The target was 39S ribosomal protein L52, mitochondrial, from Gammaproteobacteria, or possibly one domain of it.

Target sequence: MIIKTFNRSLTASFFIARVGNVGKPMWKPYTANNSYMVISEQPDIDFQRVKIAYESGAFKPYTFGTCQPFIRLRDVVKVVACCGDINERHLKQVALLESYLEQEQKKLDKQRILLKEMQKAIFSNR

Starting antibody Fv, numbered sequentially along each chain: VH: EVQLVESGGGLVQPKGSLKLSCAASGFNFRYSFLNWVRQAPGKGLEWVARIDIKPVDYVTYYADSVKDRFTISRDDSQSMLYLQMNNLKTEDTAMYYCVRDHSSYWGQGTSVTVSS VL: DIQMTQSPASLSASVGETVTITCRASGNIDGVLAWFQQKQGKSPQLLVYNANKLADGVPSRFSGSGSGTQYSLKINSLQPEDFGSYYCQHYVNVPFTFGGGTKLEIK

Predicted complex (target, then binder):
């Protein structure tokens, strides 16, 4: 994957947060100046590699600032270079578990909506 | 194994319409950026159109030569890519390829001939 | 739009020779470039991506190099199966334009 400073004329596969949640991969940038651009041949795989690095704290040693955390491009490149060692099979296993967890959360959210509608109906018929 | 299989090509008259399909397998289609590329007989390669993934609202891009005449679309539930071609011209005669970003995998192509 | 100028348009070489094909971009593409091989009657196949990375299964006699606006594909010790057409493409921004191609023929 190639990582570049933000330029709106470029076509990116995804983005990496430069500021705030430093190292977080995103499909859309929050703001132009707060994201690095990624050009990837395997965006689903590379997105998951960066996500595992982010969740594991791999970007924290390279993070500057206390009030507004940020990271330099050269340091993002260093961390991402290490992400290539992550086995693709493990990336797929993590993605499957995340998909399952998201599906279960949607079921719970639907049940909470039904509960709220029941409460409204009960109050209305008092 | 990654596979991209184009279909729907054929002979069509100028100003006619044709819809190409691309059946995909062996990769995560939902998170793949997809393109159409064409090659006129005896000529070089020309990028035609691109479609983004759902997290970026399926944004579409077109070459100037096909803009407002061609529409790229996708069906993630069926792993299908489409190219709707309207108001066809003789210069649209080409082999059309379904291609994954960044041109890492190509289909076999489907032939389109626009002739009166 | 970034245009790709590929040279030479055609090239004759013998088996065992070393050849170099070049592409020049009309704007800076910073290594965001691929090389393809197309054999007669077949689909193009990726050889090199990101200017200098070999695609899986590509023999090590192929190599890519360059930076900025100028890039090269080198084929060492040509084999009979290497004859065909070669294309470069940038993918820094849409449109993802191709070079005009190089036809590599047996001498």
């Amino acid at each position: 994957m190639i990582i570049k400073t933000f330029n709106r004329s470029l076509t990116a596969s995804f983005f990496i947060a430069r500021v705030g949640n430093v190292g977080k991969p995103m499909w859309k940038p929050y703001t132009a100046n707060n994201s690095y651009m990624v050009i990837s041949e395997q965006p689903d795989i590379d997105f998951q590699r960066v996500k595992i690095a982010y969740e594991s704290g791999a970007f924290k040693p390279y993070t500057f600032g206390t009030c507004q955390p940020f990271i330099r491009l050269r340091d993002v490149v260093k961390v991402v270079a290490c992400c290539g060692d992550i086995n693709e099979r493990h990336l797929k296993q993590v993605a499957l578990l995340e998909s399952y967890l998201e599906q279960e959360q949607k079921k719970l959210d639907k049940q909470r909506i039904l509960l709220k509608e029941m409460q409204k109906a009960i109050f209305s018929n008092r | 194994e990654v596979q991209l299989v184009e279909s729907g090509g054929g002979l069509v008259q100028p100003k006619g319409s044709l819809k190409l399909s691309c059946a995909a397998s062996g990769f995560n289609f939902r998170y793949s950026f997809l393109n159409w590329v064409r090659q006129a007989p005896g000529k070089g390669l020309e990028w035609v159109a691109r479609i983004d993934i759902k997290p970026v609202d399926y944004v579409t891009y077109y070459a100037d030569s096909v803009k407002d005449r061609f529409t790229i679309s996708r069906d993630d539930s069926q792993s299908m890519l489409y190219l709707q071609m309207n108001n066809l011209k003789t210069e649209d005669t080409a082999m059309y390829y379904c291609v994954r970003d960044h041109s890492s995998y190509w289909g076999q192509g489907t032939s389109v001939t626009v002739s009166s | 739009d970034i245009q790709m100028t590929q040279s030479p348009a055609s090239l004759s070489a013998s088996v065992g020779e070393t050849v170099t094909i070049t592409c020049r971009a009309s704007g800076n593409i910073d290594g965001v470039l691929a090389w393809f091989q197309q054999k007669q009657g077949k689909s193009p196949q990726l050889l090199v991506y990101n200017a200098n990375k070999l695609a899986d299964g590509v023999p090590s006699r192929f190599s890519g190099s360059g930076s900025g606006t100028q890039y090269s594909l080198k084929i060492n010790s040509l084999q009979p199966e290497d004859f065909g057409s070669y294309y470069c493409q940038h993918y820094v921004n849409v449109p993802f334009t191709f070079g005009g191609g190089t036809k590599l023929e047996i001498k």

All structures and effects on binding described here were predicted by computation, and none was measured in a laboratory.

The first round made the mutation heavy Pro55→Thr in CDR-H2, where the proline rested against target Trp27. The variant was predicted to bind less avidly than the starting design, which remained the incumbent. Threonine kept the Trp27 contact and formed a hydrogen bond from its backbone to target Lys28, while heavy Phe33 also reached Trp27. These gains did not explain the decline, although the loop may have missed the rigidity of proline.

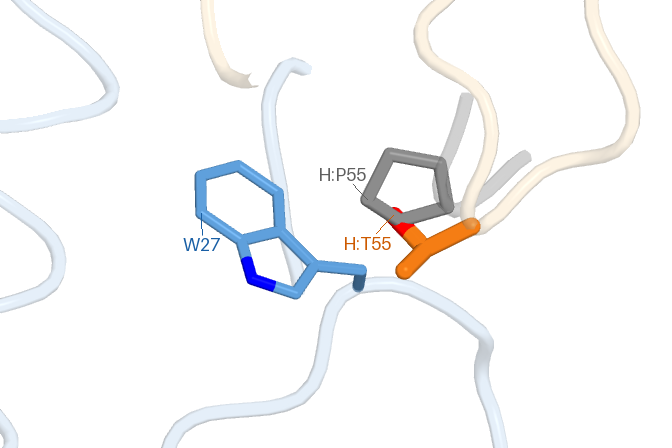
Heavy Pro55→Thr beside target Trp27, with the old side chain in gray, the new one in orange and the target in blue. Only one of the repeated predictions is pictured each time, with dashes for its possible hydrogen bonds; the description keeps to bonds found in a majority of the models.

Light Tyr49→Asp changed a framework residue that lay against target Glu41. Relative to the incumbent, the variant was modelled as binding far worse. No reliable arrangement of the complex emerged. Replacing a broad ring with a short carboxylate plausibly removed packing and set like charges side by side.

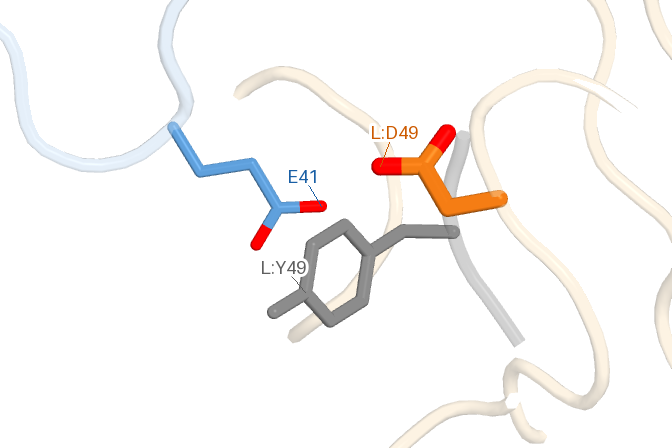
Light Tyr49→Asp with target Glu41.

Heavy Tyr31→Leu altered a CDR-H1 residue in contact with target Trp27 and Asp44. For this mutation, computed binding was about steady, and the incumbent was retained. Leucine met the same partners, suggesting that a sizeable aliphatic group could do the work of the aromatic ring and that the hydroxyl added little.

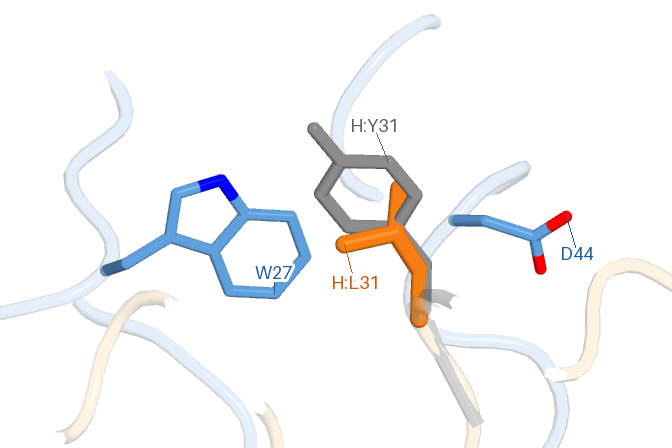
Heavy Tyr31→Leu with target Trp27 and Asp44.

Heavy Ile53→Val shortened a CDR-H2 side chain that also leaned on target Trp27. With this change, affinity was expected to decrease. Valine held no persistent contact with the target, so the extra carbon of isoleucine probably supplied the reach needed to meet the indole ring.

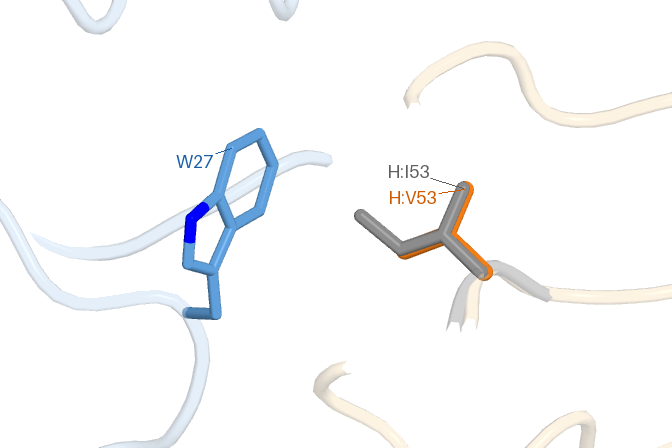
Heavy Ile53→Val near target Trp27.

The fifth round tried heavy Asn28→Pro in CDR-H1, where asparagine only grazed target Asp44. The variant was predicted to bind less avidly than the incumbent. Proline sat more fully against Asp44, so the contacts offered no explanation. Its restriction of the backbone may have suited this loop poorly.

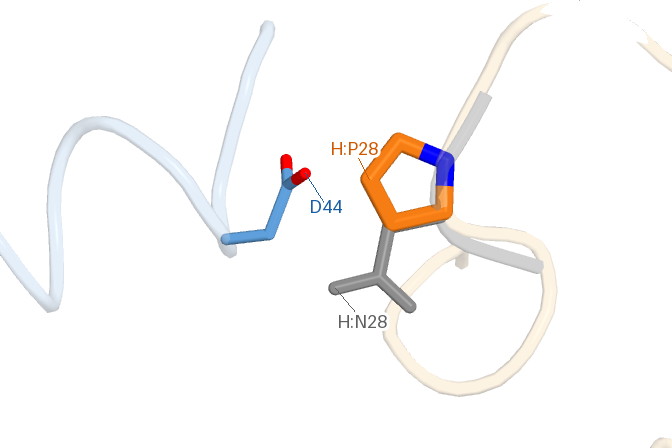
Heavy Asn28→Pro beside target Asp44.

Heavy Asn28→Lys placed a positive charge at the same site, on the fringe of target Asp44. Relative to the incumbent, it was modelled as binding worse. Lysine merely brushed target Asp44 and Ala95 and formed no salt bridge. Since such different replacements both fell short, asparagine may have mattered more for the shape of the loop than for direct contact.

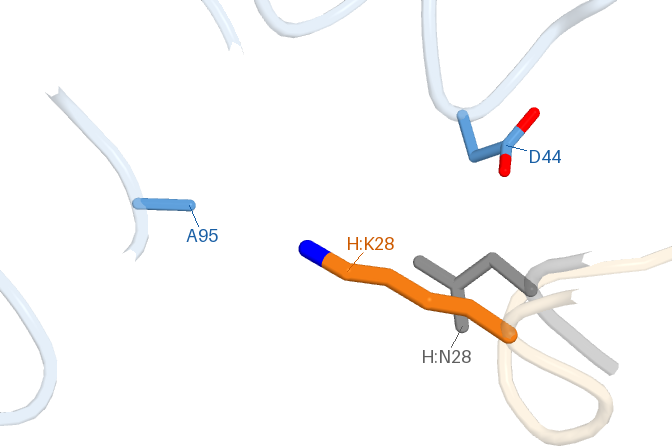
Heavy Asn28→Lys with target Asp44 and Ala95.

Light Phe96→Glu replaced a CDR-L3 ring that pressed against target Thr11. For this mutation, computed binding was much lower. The antibody could not be placed on the target with confidence. A likely reason was that glutamate gave up nonpolar surface and brought a charge into a place where shedding water would be costly.

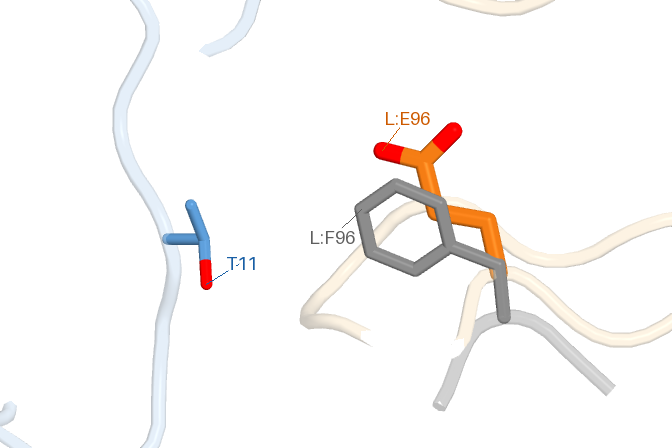
Light Phe96→Glu near target Thr11.

Light Val32→Tyr enlarged a CDR-L1 residue nestled against target Ile2 and Ile39. With tyrosine there, affinity was expected to decrease sharply. The prediction gave no dependable binding geometry. The compact valine apparently fitted a hydrophobic space too tight for a phenol ring.

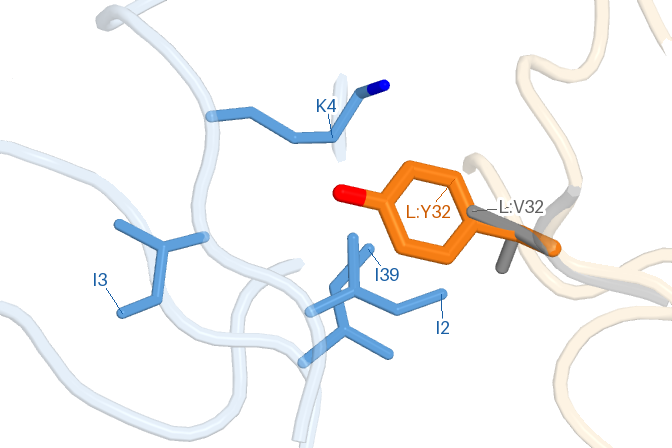
Light Val32→Tyr, laid onto the earlier design's pose, with target Ile2, Ile3, Lys4 and Ile39.

The ninth round combined heavy Asn28→Gly + light Phe96→Ile, at positions that respectively skimmed target Asp44 and rested on target Thr11. The variant was predicted to bind far less avidly than the incumbent. Its placement on the target was uncertain, and the loss could not be assigned to either mutation. Glycine may have loosened its loop, and isoleucine may have failed to fill the space left by the ring.

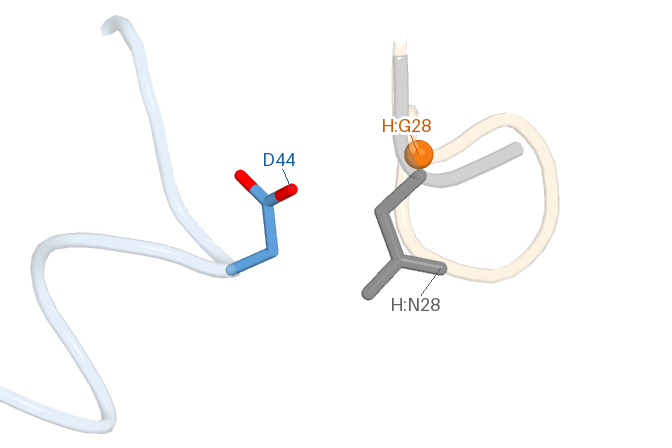
Heavy Asn28→Gly beside target Asp44.

Heavy Phe33→Leu + heavy Ser104→Tyr changed a CDR-H1 ring lying against target Ser13 and Pro43, along with a CDR-H3 serine at the margin of target Glu41. Relative to the incumbent, the pair was modelled as binding far worse. No trustworthy complex was obtained. Lost packing at heavy position 33 and crowding at heavy position 104 were both possible causes, and this round could not separate them.

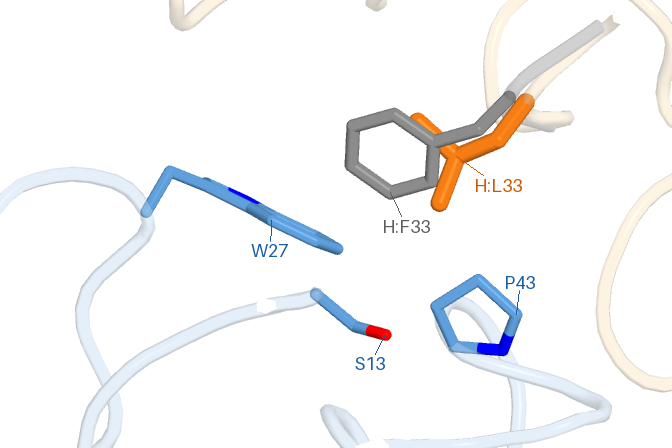
Heavy Phe33→Leu, laid onto the earlier design's pose, with target Ser13, Trp27 and Pro43.

Light Val92→Ile + light Asn93→Gln lengthened neighbouring CDR-L3 residues. Both had touched target Leu10, and the valine also shared a backbone-to-backbone hydrogen bond with target Thr11. For this pair, computed binding was higher, and the variant became the incumbent, carrying both mutations forward.

Light Ile92 preserved the Leu10 contact and the backbone bond, whereas light Gln93 only skirted target Ser9, Leu10 and Thr11. Elsewhere, light Asp30 added packing to its salt bridge with target Lys4, and light Asn50 lost a hydrogen bond to target Glu41. Isoleucine, β-branched like valine, may have maintained the backbone shape while offering more nonpolar surface, but neither mutation was tested alone.

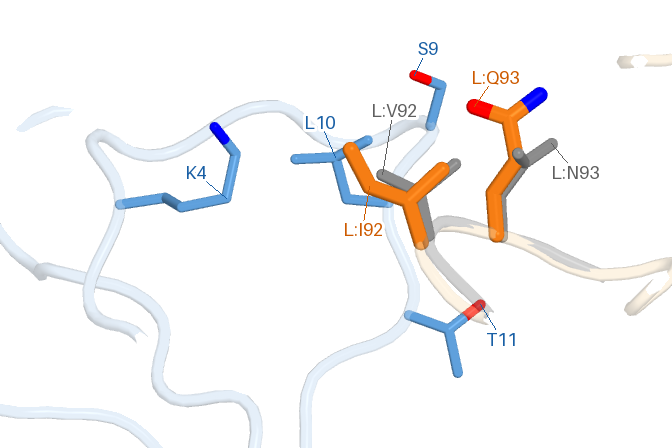
Light Val92→Ile + light Asn93→Gln with target Lys4, Ser9, Leu10 and Thr11.

Heavy Val56→Gln put a longer, polar side chain at a CDR-H2 site that abutted target Trp27. With this change, affinity was expected to increase, and the mutation joined the light-chain pair in a new incumbent. Glutamine still lay against Trp27 and also made hydrogen bonds to the target backbone at Ser13 and Trp27. Its methylene groups probably preserved the packing, while its amide engaged main-chain groups in a way that valine could not.

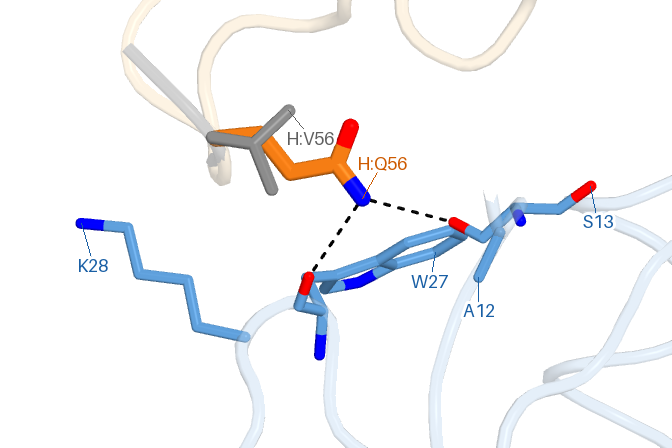
Heavy Val56→Gln with target Ala12, Ser13, Trp27 and Lys28.

Heavy Asp57→Asn removed the charge from a CDR-H2 residue that formed a salt bridge with target Lys28. The variant was predicted to bind about as well as the incumbent and was not adopted. Asparagine made a hydrogen bond to Lys28, and light Gln93 settled against target Leu10. A neutral polar partner seemed sufficient for this lysine, perhaps because it cost less to desolvate.

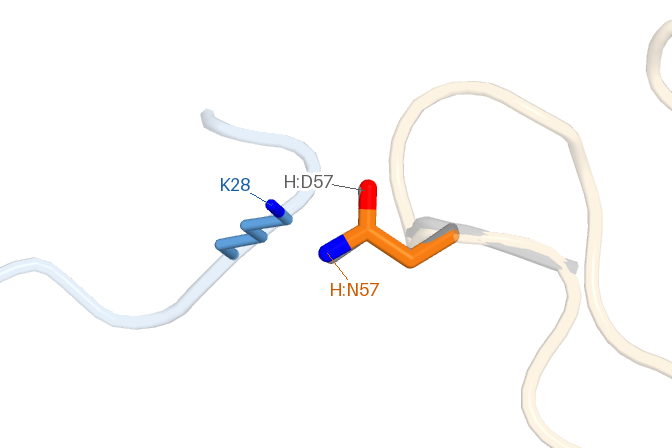
Heavy Asp57→Asn beside target Lys28.

The fourteenth round tried heavy Arg50→Asn in CDR-H2, where arginine made only glancing contact with target Thr11 and Ala12. Relative to the incumbent, the variant was modelled as binding far worse. Asparagine found no lasting partner on the target. Heavy Asp101 gained contact with target Pro43, but heavy Tyr31 lost its packing against target Asp44, as did light Asp30 against target Lys4. The arginine's own slight contacts hardly accounted for so large a loss, and the scattered shifts suggested that it helped to position the surrounding loops.

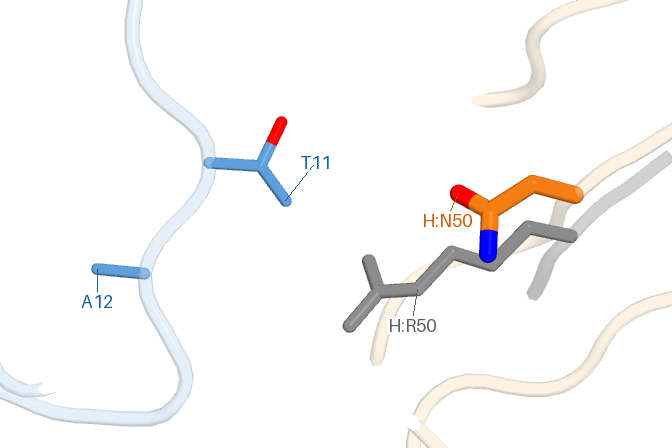
Heavy Arg50→Asn with target Thr11 and Ala12.

Heavy Asp101→Glu extended a CDR-H3 acid that scarcely reached target Glu41. For this mutation, computed binding was roughly steady, and the incumbent stood. The glutamate lay against target Pro43, while heavy Tyr31 lost its packing with target Asp44. The gain and the loss may have cancelled.

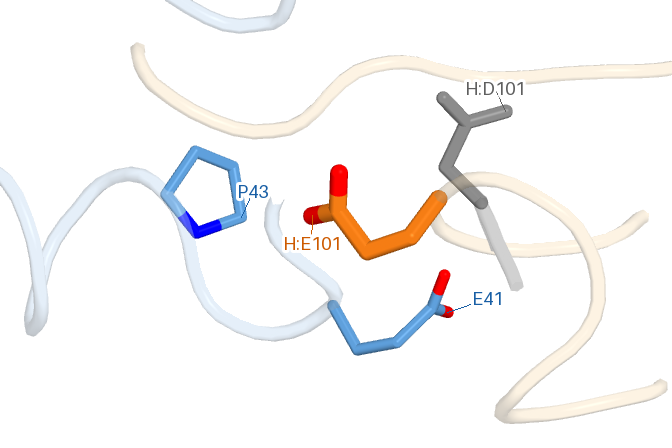
Heavy Asp101→Glu with target Glu41 and Pro43.

Heavy Phe33→Val + light Gly31→Leu replaced the ring that met target Ser13 and Pro43, together with a CDR-L1 glycine at the edge of target Ile2. With these changes, affinity was expected to decrease. The valine kept no stable target contact, and the leucine still only grazed Ile2. Packing was also lost between heavy Tyr31 and target Asp44, and between light Asp30 and target Lys4. The interface had probably given up surface without recovering it elsewhere, although each mutation's share was unknown.

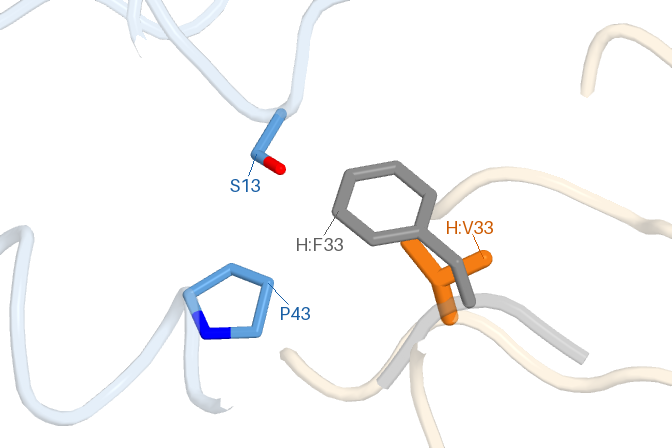
Heavy Phe33→Val with target Ser13 and Pro43.

Heavy Phe33→Pro + heavy His102→Asn changed the same ring beside target Ser13 and Pro43, and a CDR-H3 histidine that both packed against and hydrogen-bonded to target Glu41. The variant was predicted to bind about as well as the incumbent and did not displace it.

Proline retained only the Pro43 contact. Heavy Asn102 made a hydrogen bond to the backbone of target Ser40, lay against Glu41 and bonded to that residue through its own backbone. Nearby, heavy Asp101 closed against target Glu41 and Pro43, and the backbone of heavy Ser103 bonded to Glu41. A more closely engaged CDR-H3 may have offset the missing ring, which appeared dispensable in this combination.

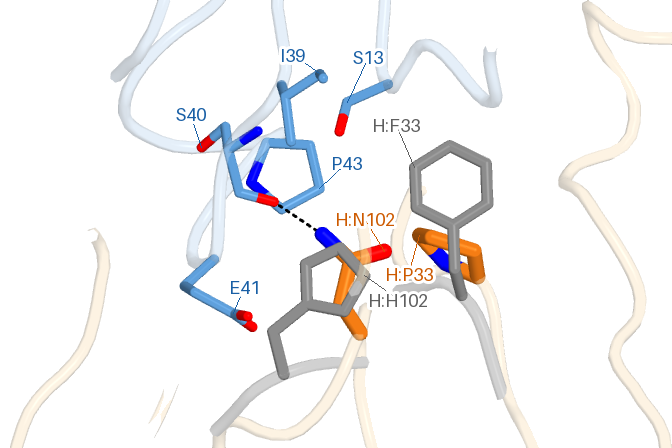
Heavy Phe33→Pro + heavy His102→Asn with target Ser13, Ile39, Ser40, Glu41 and Pro43.

The best design overall was the incumbent from the twelfth round, bearing light Val92→Ile + light Asn93→Gln + heavy Val56→Gln. It was predicted to bind far better than the starting antibody, and its interface was modelled with confidence.

Final sequence: VH: EVQLVESGGGLVQPKGSLKLSCAASGFNFRYSFLNWVRQAPGKGLEWVARIDIKPQDYVTYYADSVKDRFTISRDDSQSMLYLQMNNLKTEDTAMYYCVRDHSSYWGQGTSVTVSS VL: DIQMTQSPASLSASVGETVTITCRASGNIDGVLAWFQQKQGKSPQLLVYNANKLADGVPSRFSGSGSGTQYSLKINSLQPEDFGSYYCQHYIQVPFTFGGGTKLEIK

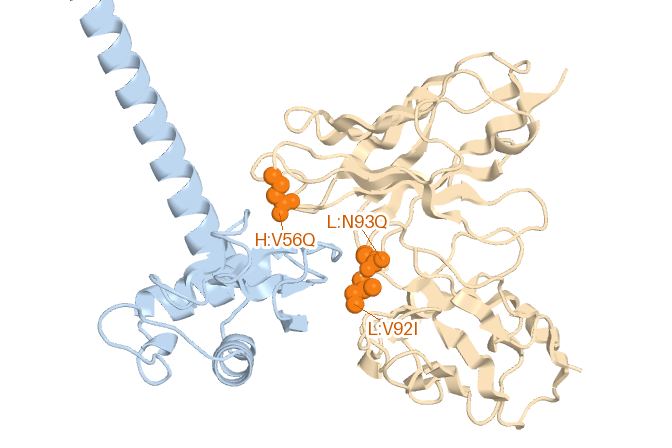
The whole final complex, with the target in pale blue, the antibody in pale orange and the side chains that differ from the start as orange spheres.

Taken together, the predictions favoured a heavy chain that surrounded target Trp27 with Tyr31, Ile53, Pro55 and Gln56. Heavy position 31 accepted leucine as well as tyrosine, whereas position 53 did better with isoleucine than valine, and position 55 with proline than threonine. Heavy Gln56, the only gain traced to a single mutation, combined packing with an amide that reached the target backbone. Opposite target Lys28, either aspartate or asparagine served at heavy position 57.

On the light chain, the favoured pattern was compact Val32 against target Ile2 and Ile39, with aromatic Tyr49 and Phe96 against target Glu41 and Thr11 respectively. Light Ile92, introduced together with Gln93, covered target Leu10 and kept the backbone bond to Thr11. Light Asp30, Asn50, Tyr91 and Val94 also contributed contacts but were never varied.

The predictions argued against acids in place of light Tyr49 or Phe96, a bulky ring at light position 32, and the assumption that heavy Asn28 and Arg50 were free to change because they touched so little. They supported keeping heavy Phe33 against target Ser13 and Pro43 and heavy His102 against target Glu41, with heavy Pro33 + Asn102 as the one comparable alternative found.